The target is a glutaredoxin-related protein from Amygdalobacter.

Target sequence: MIKVYGMPTCPDCVFVDEQIKDNANFQIIDIGANVRNLREFLSLRDKLEAFLEAKKAGSIGIPCFMLEDGTVSLNPAVVGLKQRTEADVIKGQACSLDGTGC

Starting nanobody (VHH), numbered sequentially along the chain: QVQLVESGGGLVQAGGSLRLSCAASGITSSIYNMGWYRQAPGKERELVAGINILIDSTYYADSVKGRFTISRDNAKNTVYLQMNSLKPEDTAVYYCAALTTSPDGKRYWGQGTQVTVSS

All structures and binding effects described here come from computed predictions, not from measurements.

The first mutant, P103Y in the binder's CDR3, gains predicted affinity over the starting design. Proline rests against target E49, and tyrosine keeps that contact while adding a hydrogen bond from its own backbone to E49. Proline has no amide hydrogen to donate, so the gain may owe more to freeing the backbone than to tyrosine in particular. This mutant becomes the template, the best design so far, on which further substitutions are made.

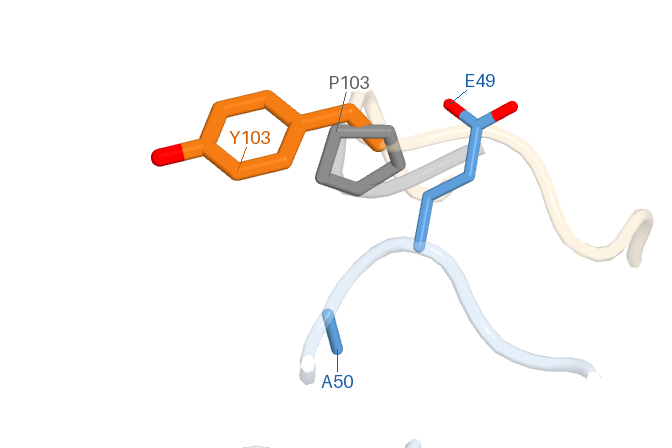
P103Y beside target E49 and A50, with the old side chain in gray, the new one in orange and target residues in blue. Throughout, dashed lines are the polar contacts of just the one model drawn; the text follows the consensus of the predictions, so the two can differ.

As a variant of the template, the mutant with L54K, Y59R and T101F is predicted to be a far weaker binder. In the template, binder L54 lies against target S43, L44, K47 and L48, binder Y59 against target E68, and binder T101 against target K47 and L48. The mutant cannot be placed reliably, so its contacts are unknown. A lysine among leucines and next to another lysine is a plausible culprit, but any of the three substitutions could contribute. The template stays.

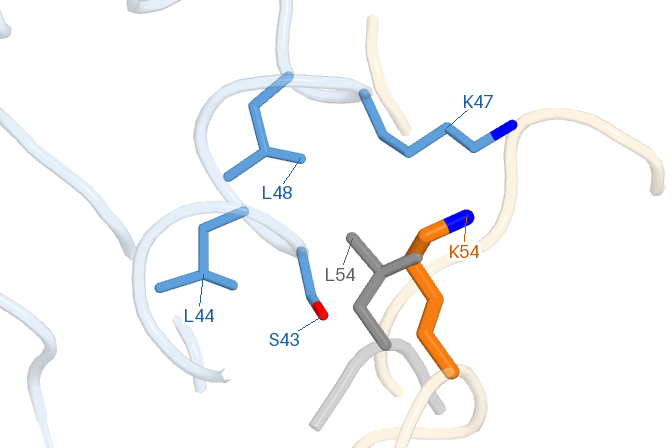
L54K, overlaid on the template's pose, with target S43, L44, K47 and L48.

Combining N52D, Y59N and T101D is strongly unfavorable for predicted binding, and none is kept. Binder D101 still touches target L48 and hydrogen-bonds to the E49 backbone, but it loses K47 and brings a negative charge close to E49's own. Binder Y103 also stops packing against that glutamate. Repulsion is a reasonable explanation, though it is not isolated here. In CDR2, D52 stays marginal, and N59 trades packing against target E68 for a hydrogen bond to its backbone.

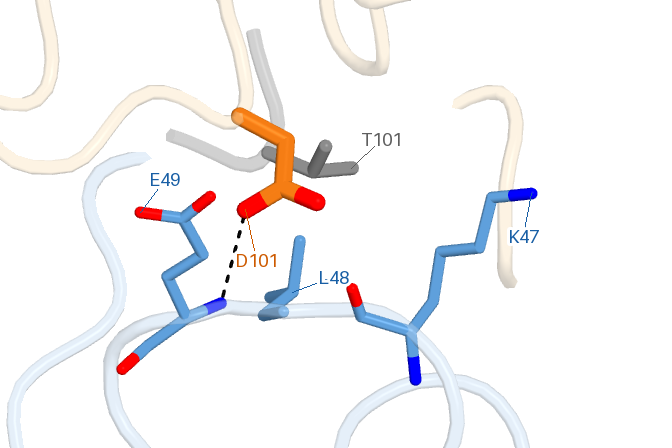
T101D with target K47, L48 and E49.

The mutant carrying I53L, S57Y and G105Q gains predicted affinity and becomes the template. Where serine only grazes target K3, binder Y57 lies against both K3 and M66, whose long side chains suit an aromatic ring. Binder Q105 reaches the backbone of target V72 with a hydrogen bond that glycine lacks, while position 53 has no lasting contact in either form. The new contacts seem to outweigh losses elsewhere, including that of binder I55 with target M66, but the credit cannot be divided.

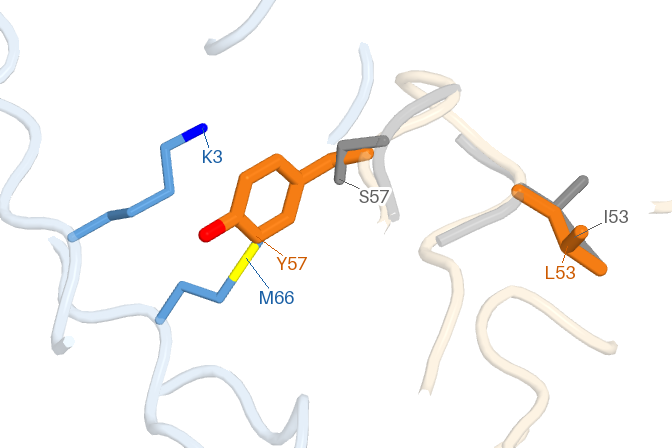
S57Y and I53L with target K3 and M66.

With I55V and Y59R, the nanobody is expected to bind more weakly than the template, which stays. Valine touches target E40 and L44 just as isoleucine does, and binder R59 forms a salt bridge with target E68, which tyrosine only brushes. These contacts do not explain the loss. The shorter valine may fill its place less well, and a new salt bridge is no guarantee of a better prediction.

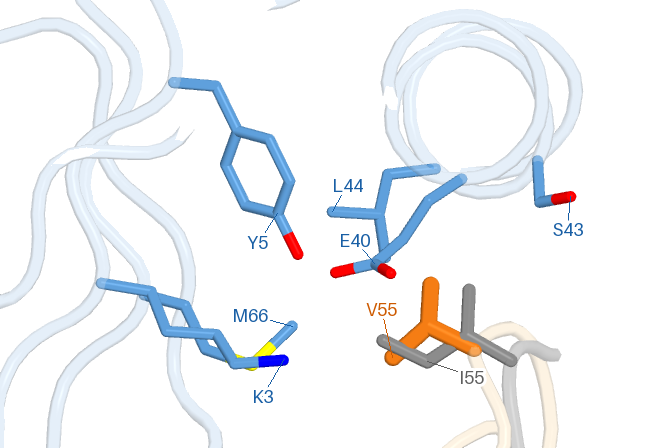
I55V amid target K3, Y5, E40, S43, L44 and M66.

Q105T has essentially no effect on predicted binding. Threonine loses the hydrogen bond to the target's V72 backbone, and binder L99 comes away from target G70 and T71. Meanwhile, binder Y32 picks up packing and a hydrogen bond with target V72, and binder Y59 bonds to the backbone of target D69. These exchanges may cancel out. The template keeps Q105.

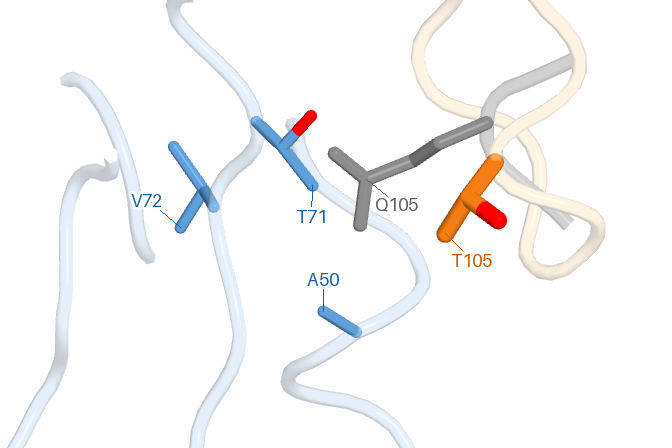
Q105T near target A50, T71 and V72.

Restoring three starting residues through Y57S, Y103P and Q105G costs predicted affinity. Binder S57 gives up target M66 and scarcely reaches K3, binder P103 loses the backbone hydrogen bond to target E49, and binder G105 no longer bonds to target V72. Only I53L remains of the earlier substitutions, so it cannot account for the progress by itself. The other three matter as a group and stay in the template.

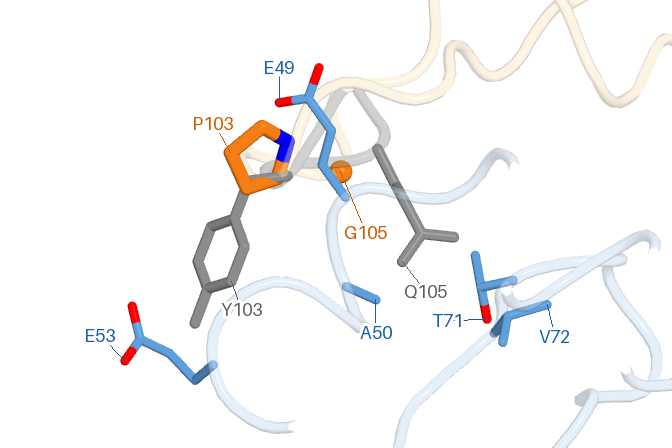
Y103P and Q105G with target E49, A50, E53, T71 and V72.

The mutant combining Y32L, L99W and S102N is modelled as a much weaker binder and is dropped. In the template, binder Y32 of CDR1 lies on target L48 and hydrogen-bonds to the G70 backbone, while binder L99 covers target G70 and T71. Binder S102 hardly meets the target. No dependable arrangement emerges for the mutant, so losing the ring at 32 and crowding position 99 with tryptophan are only possible causes.

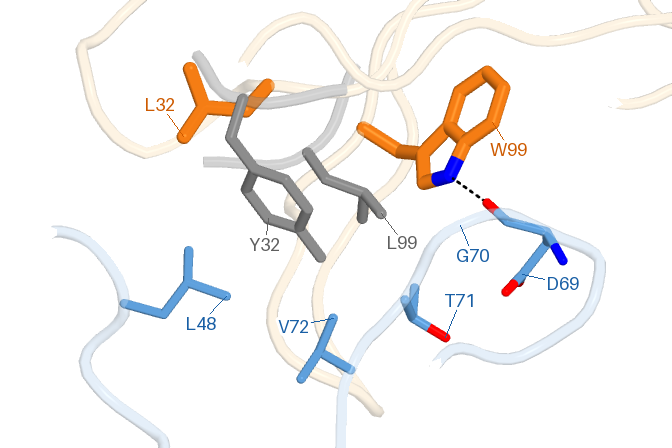
Y32L and L99W with target L48, D69, G70, T71 and V72.

Y32R alone is highly unfavorable in the prediction, and the template is unchanged. The complex is again too uncertain to read new contacts from, but this time the loss belongs to a single position. Arginine is flexible and charged, and probably makes a poor replacement for an aromatic ring against the nonpolar side chain of target L48.

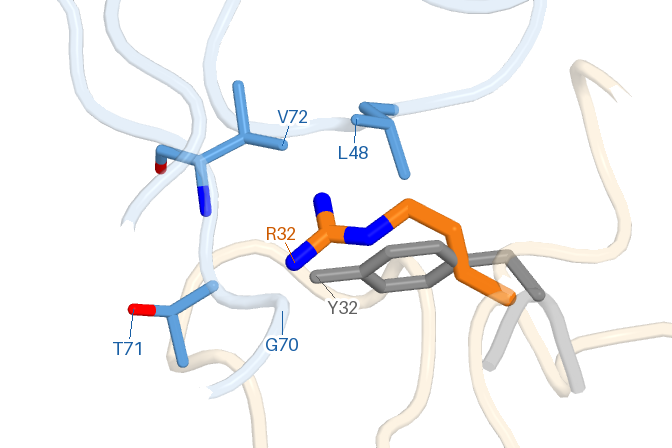
Y32R, superimposed on the template's pose, with target L48, G70, T71 and V72.

Pairing I55V with Y57F brings a large loss of predicted affinity, so neither is adopted. Binder V55 retains target E40 and L44, whereas binder F57 holds on to target K3 but loses M66. The tyrosine hydroxyl may help position the ring. However, both mutants containing I55V fare badly and neither tests it alone, so the valine may share the blame.

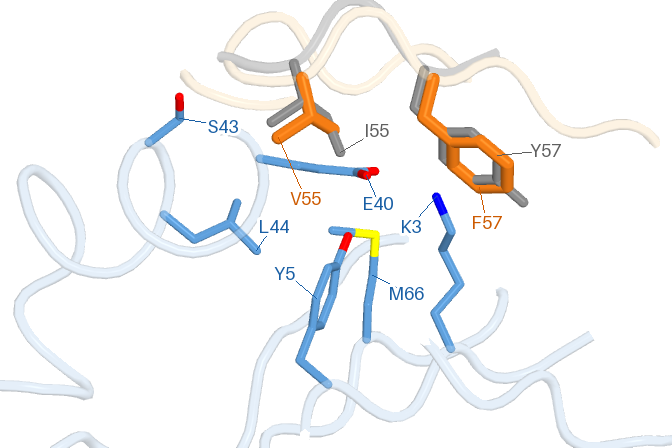
I55V and Y57F among target K3, Y5, E40, S43, L44 and M66.

The Y103F mutant is predicted to bind about as well as the template. Phenylalanine preserves both the packing against target E49 and the hydrogen bond from the binder's backbone. The hydroxyl therefore looks dispensable here, which fits the idea that the benefit over proline comes from the backbone, perhaps helped by the ring. The template retains Y103.

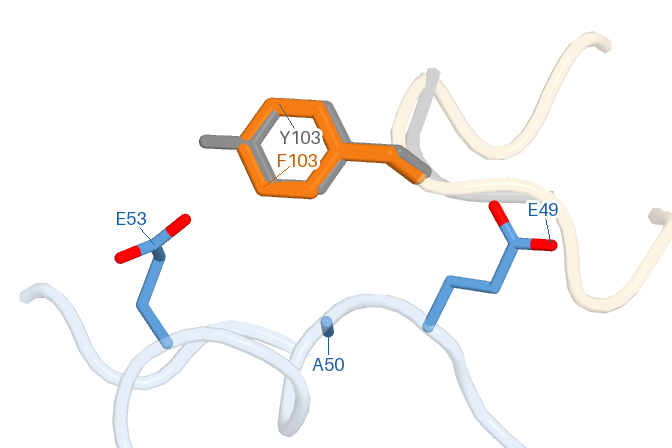
Y103F beside target E49, A50 and E53.

Together, Y32K and L99E are strongly unfavorable for computed binding and are discarded. They put charges where the template has a ring on target L48 and a leucine on target G70 and T71. The mutant has no trustworthy placement, so any explanation is tentative. Partly burying charged groups costs them their contact with water, and binder E99 might also be repelled by nearby target D69.

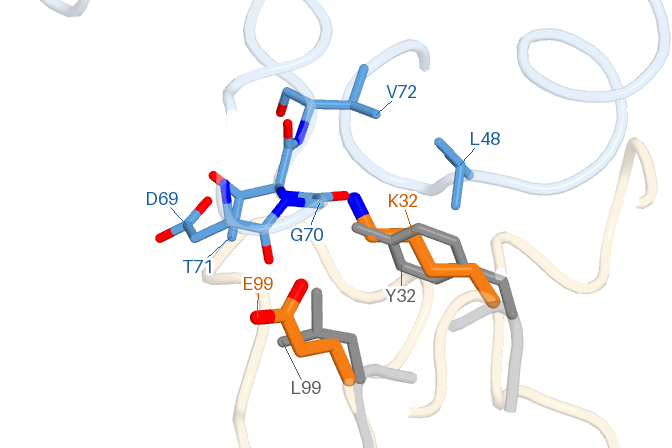
Y32K and L99E, overlaid on the template's pose, with target L48, D69, G70, T71 and V72.

The mutant with Y32F, L54V and L99F loses a great deal of predicted affinity, and the template stands. Binder V54 keeps target K47 but no longer reaches L44 or L48. Binder F99 keeps target T71 but loses G70, and binder F32 stays on target L48 without the hydrogen bond to G70. Binder R107 also loses its bond to the target's D69 backbone. All three new side chains are hydrophobic, which suggests that size and shape matter too.

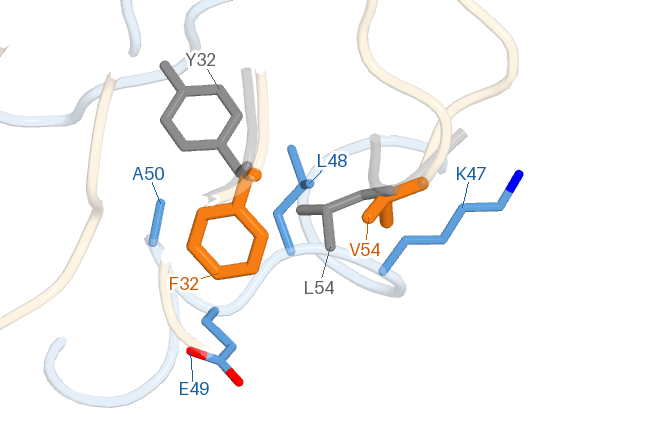
L54V and Y32F, with the old binder laid onto the new pose, near target K47, L48, E49 and A50.

Introducing L54D, T101I and S102N gives a far weaker predicted binder, which is set aside. Binder D54 forms a salt bridge with target K47 but abandons L44 and L48, and binder I55 loses target L44 as well. In CDR3, I101 reproduces threonine's contacts and N102 remains peripheral. Suspicion thus falls mainly on position 54, where a charge pair seems a poor exchange for nonpolar packing.

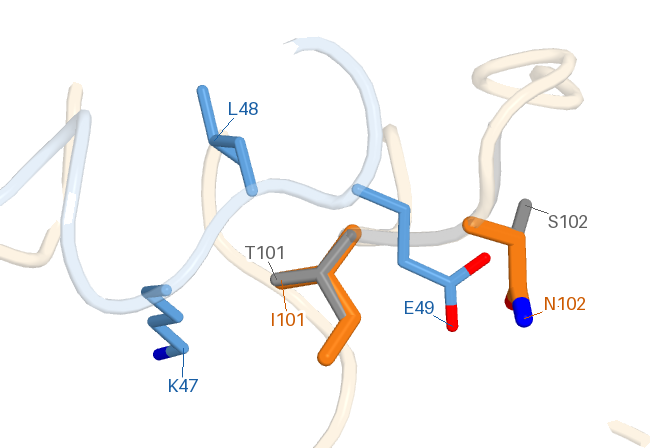
T101I and S102N with target K47, L48 and E49.

Y32F together with T101K is favorable for predicted binding, and this mutant becomes the template. Binder F32 gives up the hydrogen bond to target G70 but now lies against V72 as well as L48. Binder K101 keeps threonine's packing against target K47 and L48 and its backbone-to-backbone hydrogen bond with E49. Its positive charge may suit that glutamate, although no salt bridge appears. Neither substitution can claim the gain alone, but Y32F now looks an unlikely sole cause of the loss seen alongside L54V and L99F.

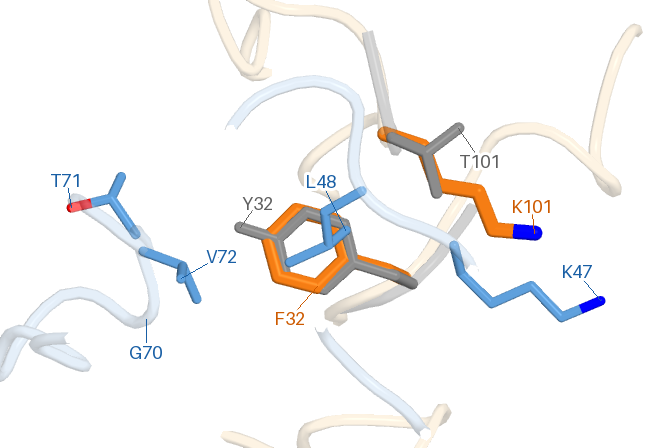
T101K and Y32F with target K47, L48, G70, T71 and V72.

L54K on its own causes a large drop in predicted affinity and is not kept. Leucine sits against target L44, K47 and L48, whereas the lysine mutant finds no convincing position on the target. Positive, negative and shorter replacements have now all appeared in much poorer mutants, though only lysine is tested alone. The simplest inference is that this site needs a nonpolar side chain with leucine's reach.

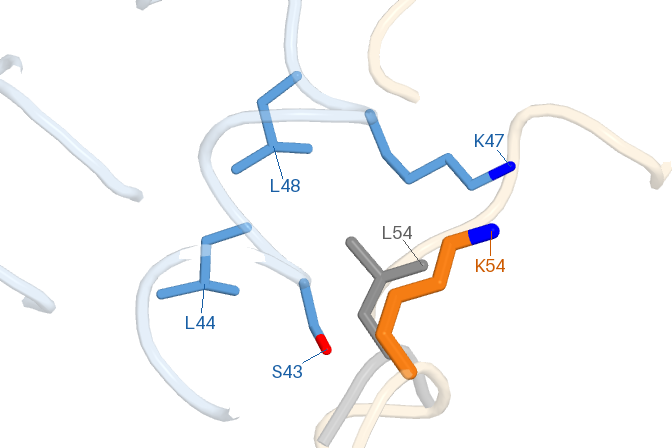
L54K, superimposed on the template's pose, with target S43, L44, K47 and L48.

The mutant with K101L and Q105Y is expected to be a weaker binder than the template, which stays. Binder L101 keeps target K47 and the backbone bond with E49 but loses L48. Binder Y105 only skims target V72 and S73, giving up glutamine's hydrogen bond and packing with V72. Either loss could matter, and new contacts of binder Y59 with target D69 and G70 apparently do not compensate.

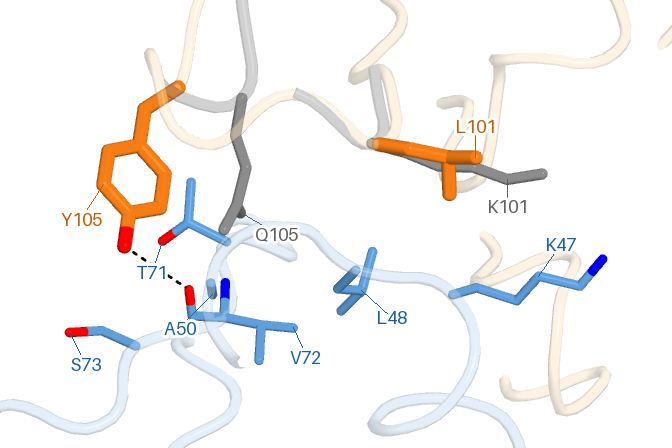
K101L and Q105Y with target K47, L48, A50, T71, V72 and S73.

The best design overall carries Y32F, I53L, S57Y, T101K, P103Y and G105Q. It is predicted to bind far better than the starting nanobody, and its interface is modelled with confidence.

Final sequence: QVQLVESGGGLVQAGGSLRLSCAASGITSSIFNMGWYRQAPGKERELVAGINLLIDYTYYADSVKGRFTISRDNAKNTVYLQMNSLKPEDTAVYYCAALTKSYDQKRYWGQGTQVTVSS

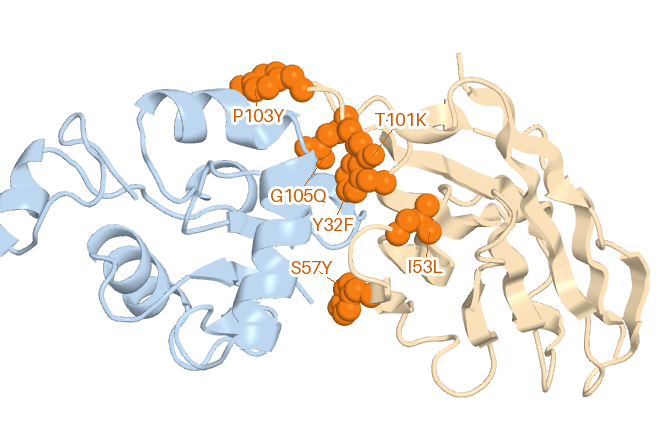
The whole final complex, with the target in pale blue, the binder in pale orange and side chains that differ from the start as orange spheres.

Against this target, the predictions favor nonpolar cover for its helical residue L44 and the nearby L48. On the binder, that means leucine at 54 against target L44, K47 and L48, isoleucine at 55 against target E40 and L44, and an aromatic ring at 32 against target L48 and V72. On either side, the best design has tyrosine at 57 on target K3 and M66, and leucine at 99 on target G70 and T71, although these choices are tested only in combinations.

The predictions also favor a CDR3 that makes hydrogen bonds involving backbone atoms. Position 101 suits a residue such as lysine that lies along target K47 and L48 while its backbone pairs with E49, and position 103 suits tyrosine or phenylalanine over proline. Binder Q105 bonds to target V72, though threonine does about as well where tested. Binder R107, never substituted, supplies a salt bridge and a hydrogen bond to target D69.

The changes to avoid, by these predictions, are above all charges at binder positions 32 and 54. With less certainty, they include acidic residues at 99 or 101, bulky rings at 99, and shorter side chains at 54 or 55. An added salt bridge is not expected to make up for lost packing against the target's leucines.